Mutants of a minibinder against a GNAT family acetyltransferase

The target was a GNAT family acetyltransferase from Ligilactobacillus salivarius.

Target sequence: MKEVEDLIIRKLSSNDLNDFREIITQKEVARMAGFAPVSSFASFYLSQMLQNGAWGLVVNKKVVGVICIYDLPVKNSNKKTGEIGFILNQNYWYRGYMSKAIREICSHVKEDYSQIKAITLVDNIASKKVLERNDFYFSETIMDNDEEKNIFLRNL

Starting binder sequence: MDKEAVRRYAEKLARDPEFAAVKDPSFQRGLQEILDAVLAARDSEALLTAGEDVILRRAPDLDPEERARREALLRKFRGKLVHFVALQEERRQ

Predicted structure:
Amino acid sequence: MKEVEDLIIRKLSSNDLNDFREIITQKEVARMAGFAPVSSFASFYLSQMLQNGAWGLVVNKKVVGVICIYDLPVKNSNKKTGEIGFILNQNYWYRGYMSKAIREICSHVKEDYSQIKAITLVDNIASKKVLERNDFYFSETIMDNDEEKNIFLRNL
Amino acid sequence: MDKEAVRRYAEKLARDPEFAAVKDPSFQRGLQEILDAVLAARDSEALLTAGEDVILRRAPDLDPEERARREALLRKFRGKLVHFVALQEERRQ
Repeated sequence: MKEVEDLIIRKLSSNDLNDFREIITQKEVARMAGFAPVSSFASFYLSQMLQNGAWGLVVNKKVVGVICIYDLPVKNSNKKTGEIGFILNQNYWYRGYMSKAIREICSHVKEDYSQIKAITLVDNIASKKVLERNDFYFSETIMDNDEEKNIFLRNL
Repeated sequence: MDKEAVRRYAEKLARDPEFAAVKDPSFQRGLQEILDAVLAARDSEALLTAGEDVILRRAPDLDPEERARREALLRKFRGKLVHFVALQEERRQ
């Protein structure tokens, strides 16, 4: 797509720390993704992302977002279920980057998963829109640690 | 770091069914050793590696799948403790 042609998706690396720190210290991004927005802990959170095989969203040589898919246990299935998590630098919201990235990642992993789950805070309207544009459908609202969260599902 | 709060959180976390169900004494000692390592860390840089030696400790009596599952649980426990410390630091800012 022309408006997002400068997006590159690659594996996140330890060299991406400064860009990653910028993302997770944005308070609204951190709240919605479950990070403490404390700069000195960015390397801890990055280490966790690297251990989970995270992809980085790159715009003009800058990592502006992260996508992970975590394996979930499944029963009676030929393929596994994944849980997708994603964050995007607040300055890059509403430009189609995350929608394009999720589309490409879901296509890339379609042979590995029969279903992908996403869980969002109910007030996370930006993530809801991205998910709905990527063929996720609302499943239910749950209470988790006194917070209401929406579960979205996509069959691959 | 408010160490007493971290200890209380760790005790509550250890009673969560996913951790408490693993009755092997070496696993339960591992949880305590991870807590001790986190409490001993002097800054966020030290927290990056606190308790990793406990997680990487070999368990030759377990098959590879069970060993991997126990390593994942120990990493989850450690990750939750370090995140709790990060939340304490957020409140100080």

All structures and effects described here were computed from models of the binding interface, and none was measured.

The first mutant combined G79L and E89L in binder helix 5, where Gly79 had grazed target Phe44 and Gln48 and Glu89 had rested against target Val38 and Phe41. The pair likely disfavored complex formation strongly, and the starting design remained the parent sequence. The mutant could not be placed reliably on the target. Leucine may have been too long for position 79 or a poor substitute for the charged Glu89, but the effects could not be separated.

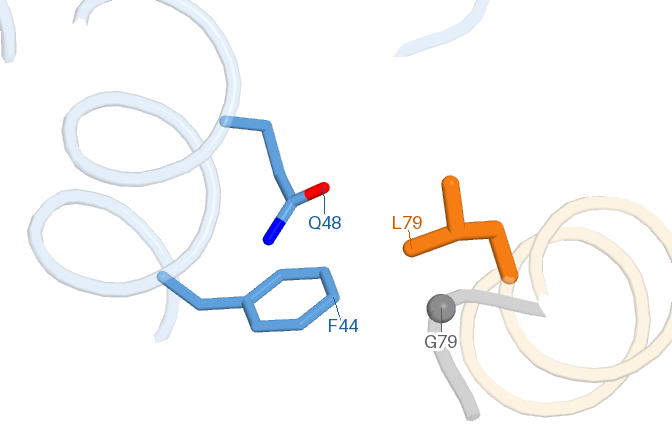
G79L near target Phe44 and Gln48, with the old residue in gray, the new side chain in orange and target residues in blue. These views use one predicted model apiece and draw its polar contacts as dashes; only those that persist from model to model count as bonds in the text.

The mutation L48F replaced a helix 4 leucine that had contacted target Ser43 and Phe44. Its effect on this binder was a large rise in predicted affinity, and it was adopted into the parent sequence. Phe48 lay against target Phe41 and Phe44, while binder His83 gained contact with target Ala36. An aromatic ring probably covered the two target phenylalanines better than leucine had.

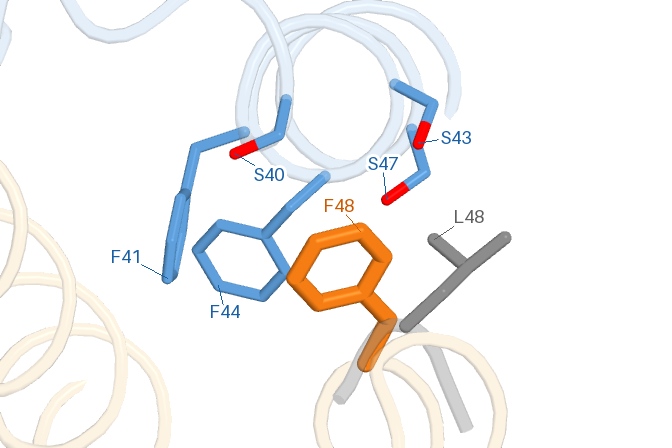
L48F with target Ser40, Phe41, Ser43, Phe44 and Ser47.

The next mutant paired T49S in helix 4 with R78Y in helix 5. Thr49 had made no consistent target contact, and Arg78 had only brushed target Phe44 and Gln48. The variant behaved in the models as an improved binder, and both mutations joined L48F in the parent sequence. Ser49 remained off the interface, Tyr78 settled against target Phe44, and binder Arg75 gained a hydrogen bond to target Gln48 and contact with target Gln51. The tyrosine plausibly extended the aromatic cluster, although neither mutation was tested alone.

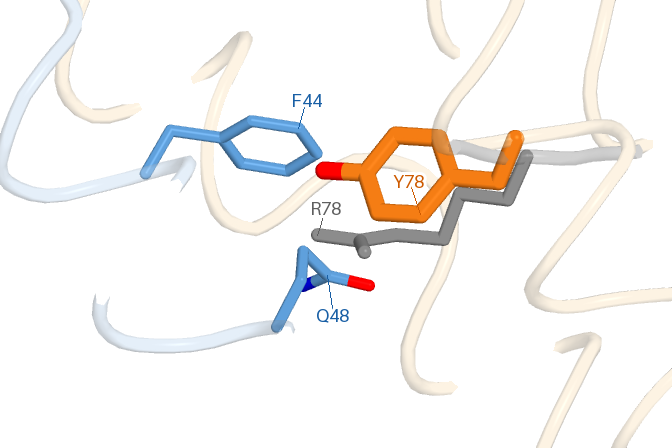
R78Y with target Phe44 and Gln48.

L47E and F48N altered neighbors in helix 4. In the parent sequence, Leu47 had touched target Phe41, and Phe48 had touched target Ser40, Phe41 and Phe44. For this binder, the pair severely hindered predicted binding and was discarded. No dependable model of the complex emerged. Charged and polar side chains are costly to remove from water, so they were probably poor partners for the target's phenylalanines.

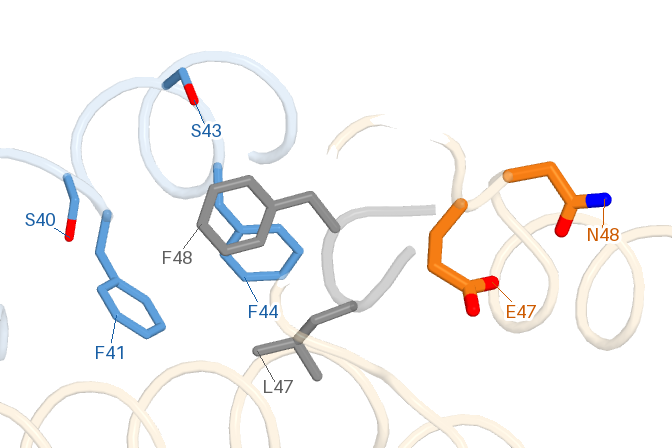
L47E and F48N superimposed on the parent pose, with target Ser40, Phe41, Ser43 and Phe44.

E52Y in helix 4 was combined with A86L in helix 5. Glu52 had made marginal contact with target Gln48, and Ala86 had sat against target Phe41. Together they likely disfavored complex formation by a wide margin, and neither was kept. The binder's position on the target became uncertain. Both mutations added bulk, and either could have crowded the interface.

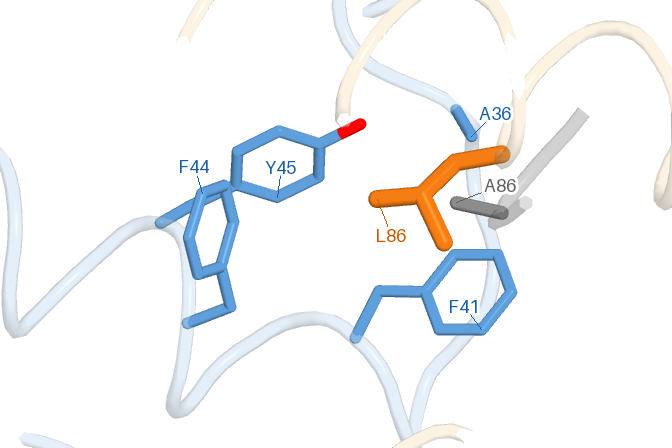
A86L with target Ala36, Phe41, Phe44 and Tyr45.

A86L was then paired with V85E, so that two adjacent helix 5 residues touching target Phe41 changed together. The result was a steep fall in predicted affinity, and the parent sequence was retained. Leu86 reached target Phe41, Phe44 and Tyr45, but Glu85 made no lasting contact. Binder His83 and Glu90 gained contacts, including a hydrogen bond from His83 to the backbone of target Gly34, whereas binder Leu47, Arg69 and Arg75 lost interactions with target Phe41, Pro73 and Gln48, respectively. The leucine may have shifted the binder, and the glutamate may have left Phe41 less well covered.

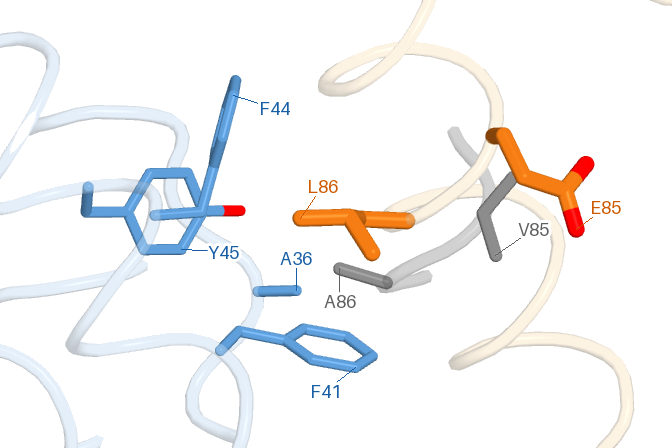
V85E and A86L with target Ala36, Phe41, Phe44 and Tyr45.

Another helix 5 mutant carried E65R and A86T. Glu65 had skimmed target Val74, and the Ala86 methyl group had met target Phe41. This variant was modelled as a severely compromised binder and was set aside. It had no well-defined bound arrangement. A branched, polar threonine may have fitted poorly beside the target ring, though the charge reversal at position 65 could also have contributed.

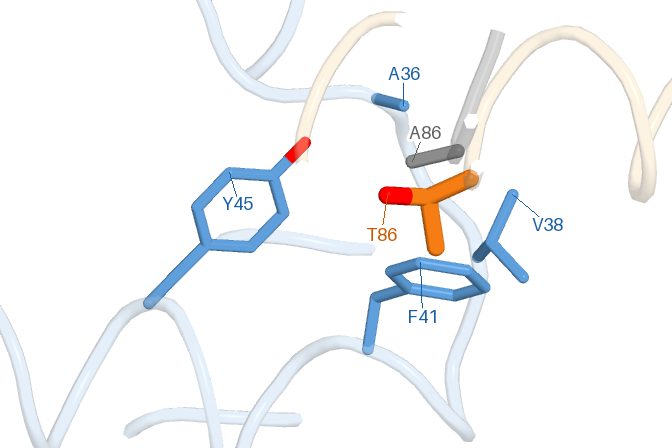
A86T superimposed on the parent pose, with target Ala36, Val38, Phe41 and Tyr45.

Q93W changed the binder's C-terminal loop residue, which had lightly touched target Val38. For this binder, the mutation hindered predicted binding and was not retained. Trp93 found no stable partner, binder Glu89 lost contact with target Val38, and binder Arg75 lost its hydrogen bond to target Gln48. The large ring apparently disturbed existing contacts without supplying any of its own.

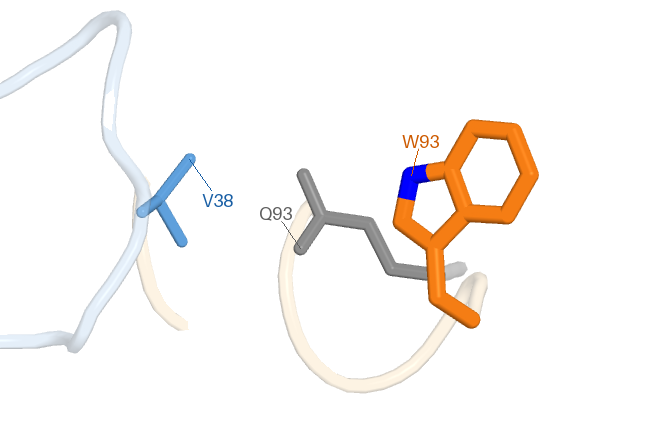
Q93W with target Val38.

L47I exchanged the helix 4 leucine lying against target Phe41 for its isomer. The mutation likely disfavored complex formation strongly and was rejected. Ile47 no longer held contact with the target, and binder Arg69 and Arg75 lost their respective interactions with target Pro73 and Gln48. Isoleucine branches closer to the backbone than leucine does, which suggested that this position depended on shape as well as hydrophobicity.

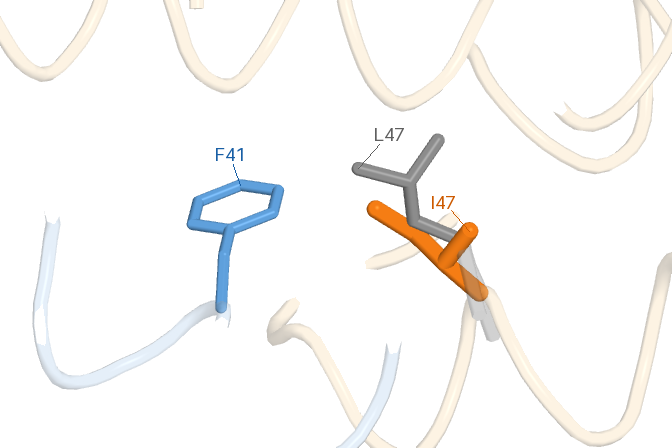
L47I with target Phe41.

A86V and L87Y enlarged two helix 5 residues that had contacted target Phe41 and Ala36, respectively. Their joint effect was to lower predicted affinity sharply, and the parent sequence stood. The models gave no trustworthy placement of the binder. Leucine, threonine and valine at position 86 had now all appeared in much poorer mutants, consistent with a space suited to alanine, although a second mutation was present each time.

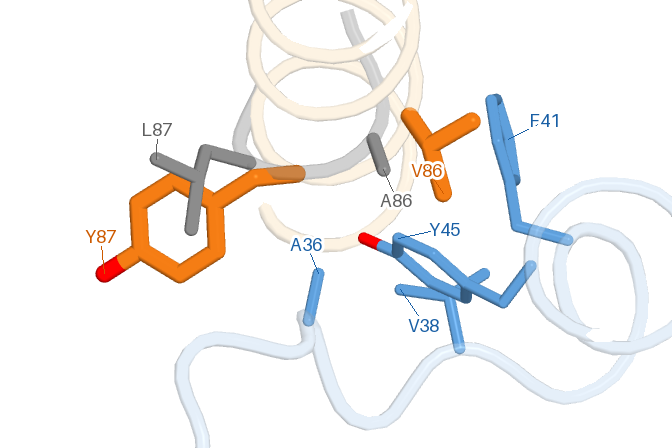
A86V and L87Y superimposed on the parent pose, with target Ala36, Val38, Phe41 and Tyr45.

G79V added a side chain in helix 5 where the parent's glycine had scarcely reached target Phe44. The variant behaved in the models as roughly equivalent to the parent sequence and was not carried forward. Val79 contacted target Phe44 and Gln48, while binder Arg69 lost contact with target Pro73. There seemed to be room for valine, with the local gain perhaps offset by the loss elsewhere.

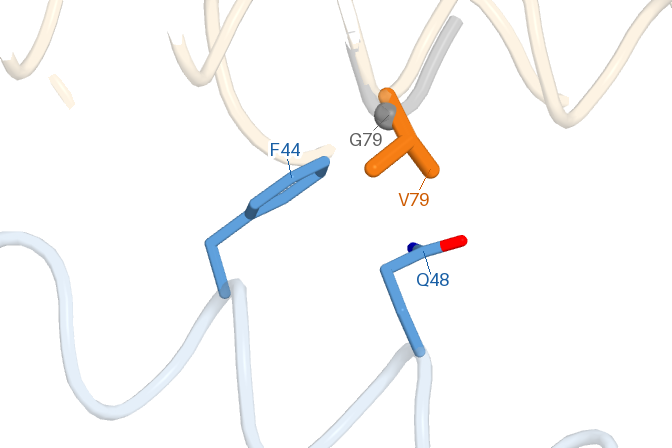
G79V with target Phe44 and Gln48.

L47F in helix 4 was tested with E90Q in helix 5. Leu47 had leaned on target Phe41, and Glu90 on the target loop residues Pro37 and Val38. For this binder, the pair greatly hindered predicted binding and was dropped. Both new residues kept the same partners, but binder Arg75 lost its interactions with target Gln48 and Gln51. Contacts at the mutated sites did not explain the result.

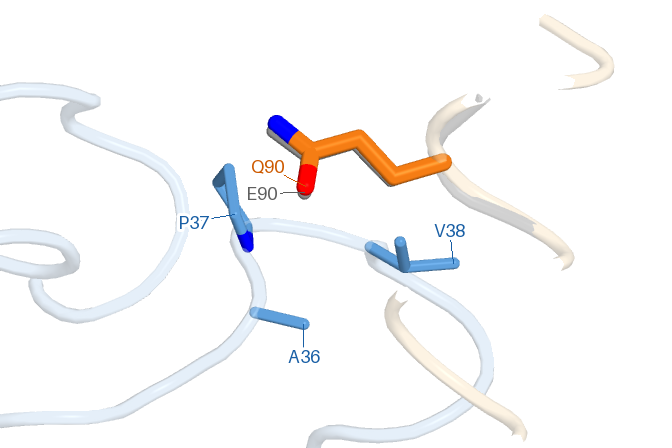
E90Q with target Ala36, Pro37 and Val38.

H83R replaced a helix 5 histidine that had nestled against target Phe35 and Ala36 and formed a hydrogen bond with target Tyr45. The mutation likely disfavored complex formation to a large degree, so the histidine stayed. Of those partners, Arg83 kept only Phe35. Binder Glu90 traded target Val38 for Ala36, and binder Arg75 lost its bond to target Gln48. The long, flexible arginine probably could not combine packing and hydrogen bonding as the compact imidazole ring had.

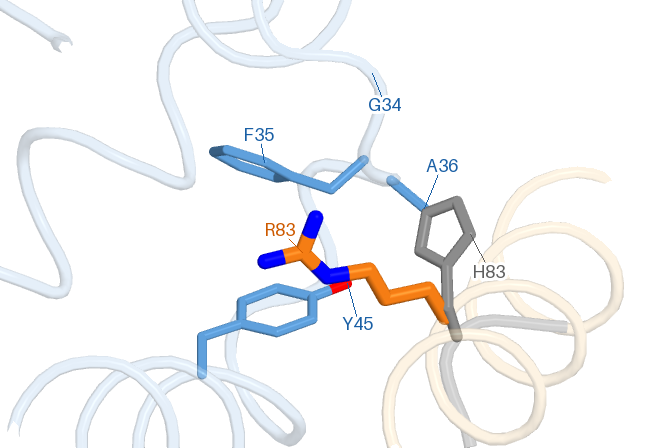
H83R with target Gly34, Phe35, Ala36 and Tyr45.

L47E was next made alone, changing the helix 4 leucine that contacted target Phe41. It lowered the predicted affinity of this binder substantially and was not kept. No reliable complex was obtained. The glutamate was thus unfavorable even with binder Phe48 intact, presumably because it replaced a fitted hydrocarbon with a charge beside a nonpolar ring.

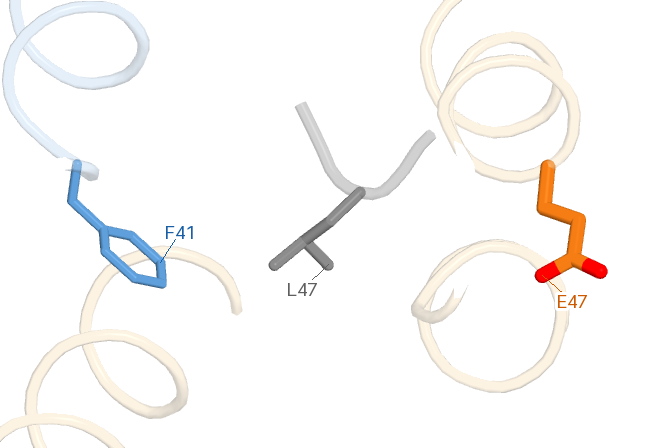
L47E superimposed on the parent pose, with target Phe41.

E65F replaced the helix 5 glutamate that had made only glancing contact with target Val74. The variant was predicted to bind about as well as the parent sequence, which was left unchanged. Phe65 lay against target Pro73 and Val74. This loop may have been too peripheral for the added packing to matter.

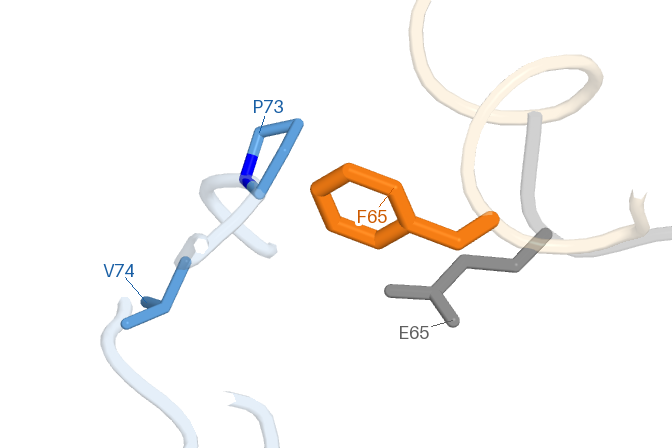
E65F with target Pro73 and Val74.

The best design overall carried L48F, T49S and R78Y. It was predicted to bind far better than the starting design, and its interface was modelled with confidence.

Final binder sequence: MDKEAVRRYAEKLARDPEFAAVKDPSFQRGLQEILDAVLAARDSEALFSAGEDVILRRAPDLDPEERARREALLRKFYGKLVHFVALQEERRQ

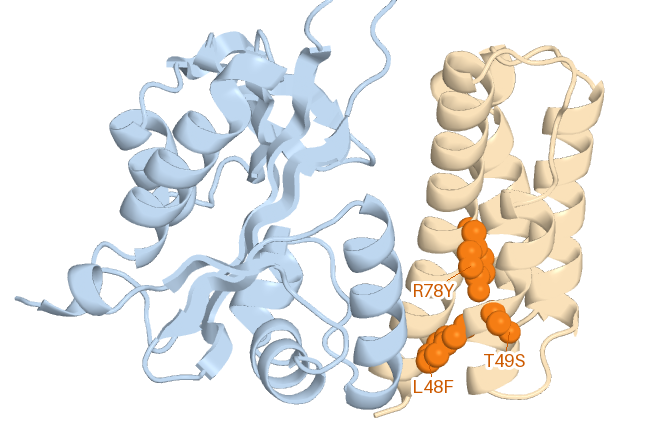
The final complex, with the target in pale blue, the binder in pale orange and the side chains from L48F, T49S and R78Y as orange spheres.

Overall, the predictions favored a binder that enclosed target Phe41 and Phe44 with closely fitting, largely nonpolar side chains. On the binder, this meant phenylalanine at 48, leucine at 47, valines at 82 and 85, probably a small alanine at 86, and tyrosine at 78, which was tested only alongside Ser49. Around this core they favored binder His83, hydrogen bonded to target Tyr45. Binder Leu87, Glu89 and Glu90 lined the target loop from Ala36 to Val38, and binder Arg75 made a hydrogen bond to target Gln48 that several poorer mutants lacked.

The predictions argued against charge or altered branching at binder position 47, arginine at 83 and tryptophan at 93. Double mutants also cautioned, less conclusively, against polar residues at 48 or 85 and extra bulk at 47 or 86. Added hydrophobic contact from Phe65 or Val79 on the binder brought no predicted benefit.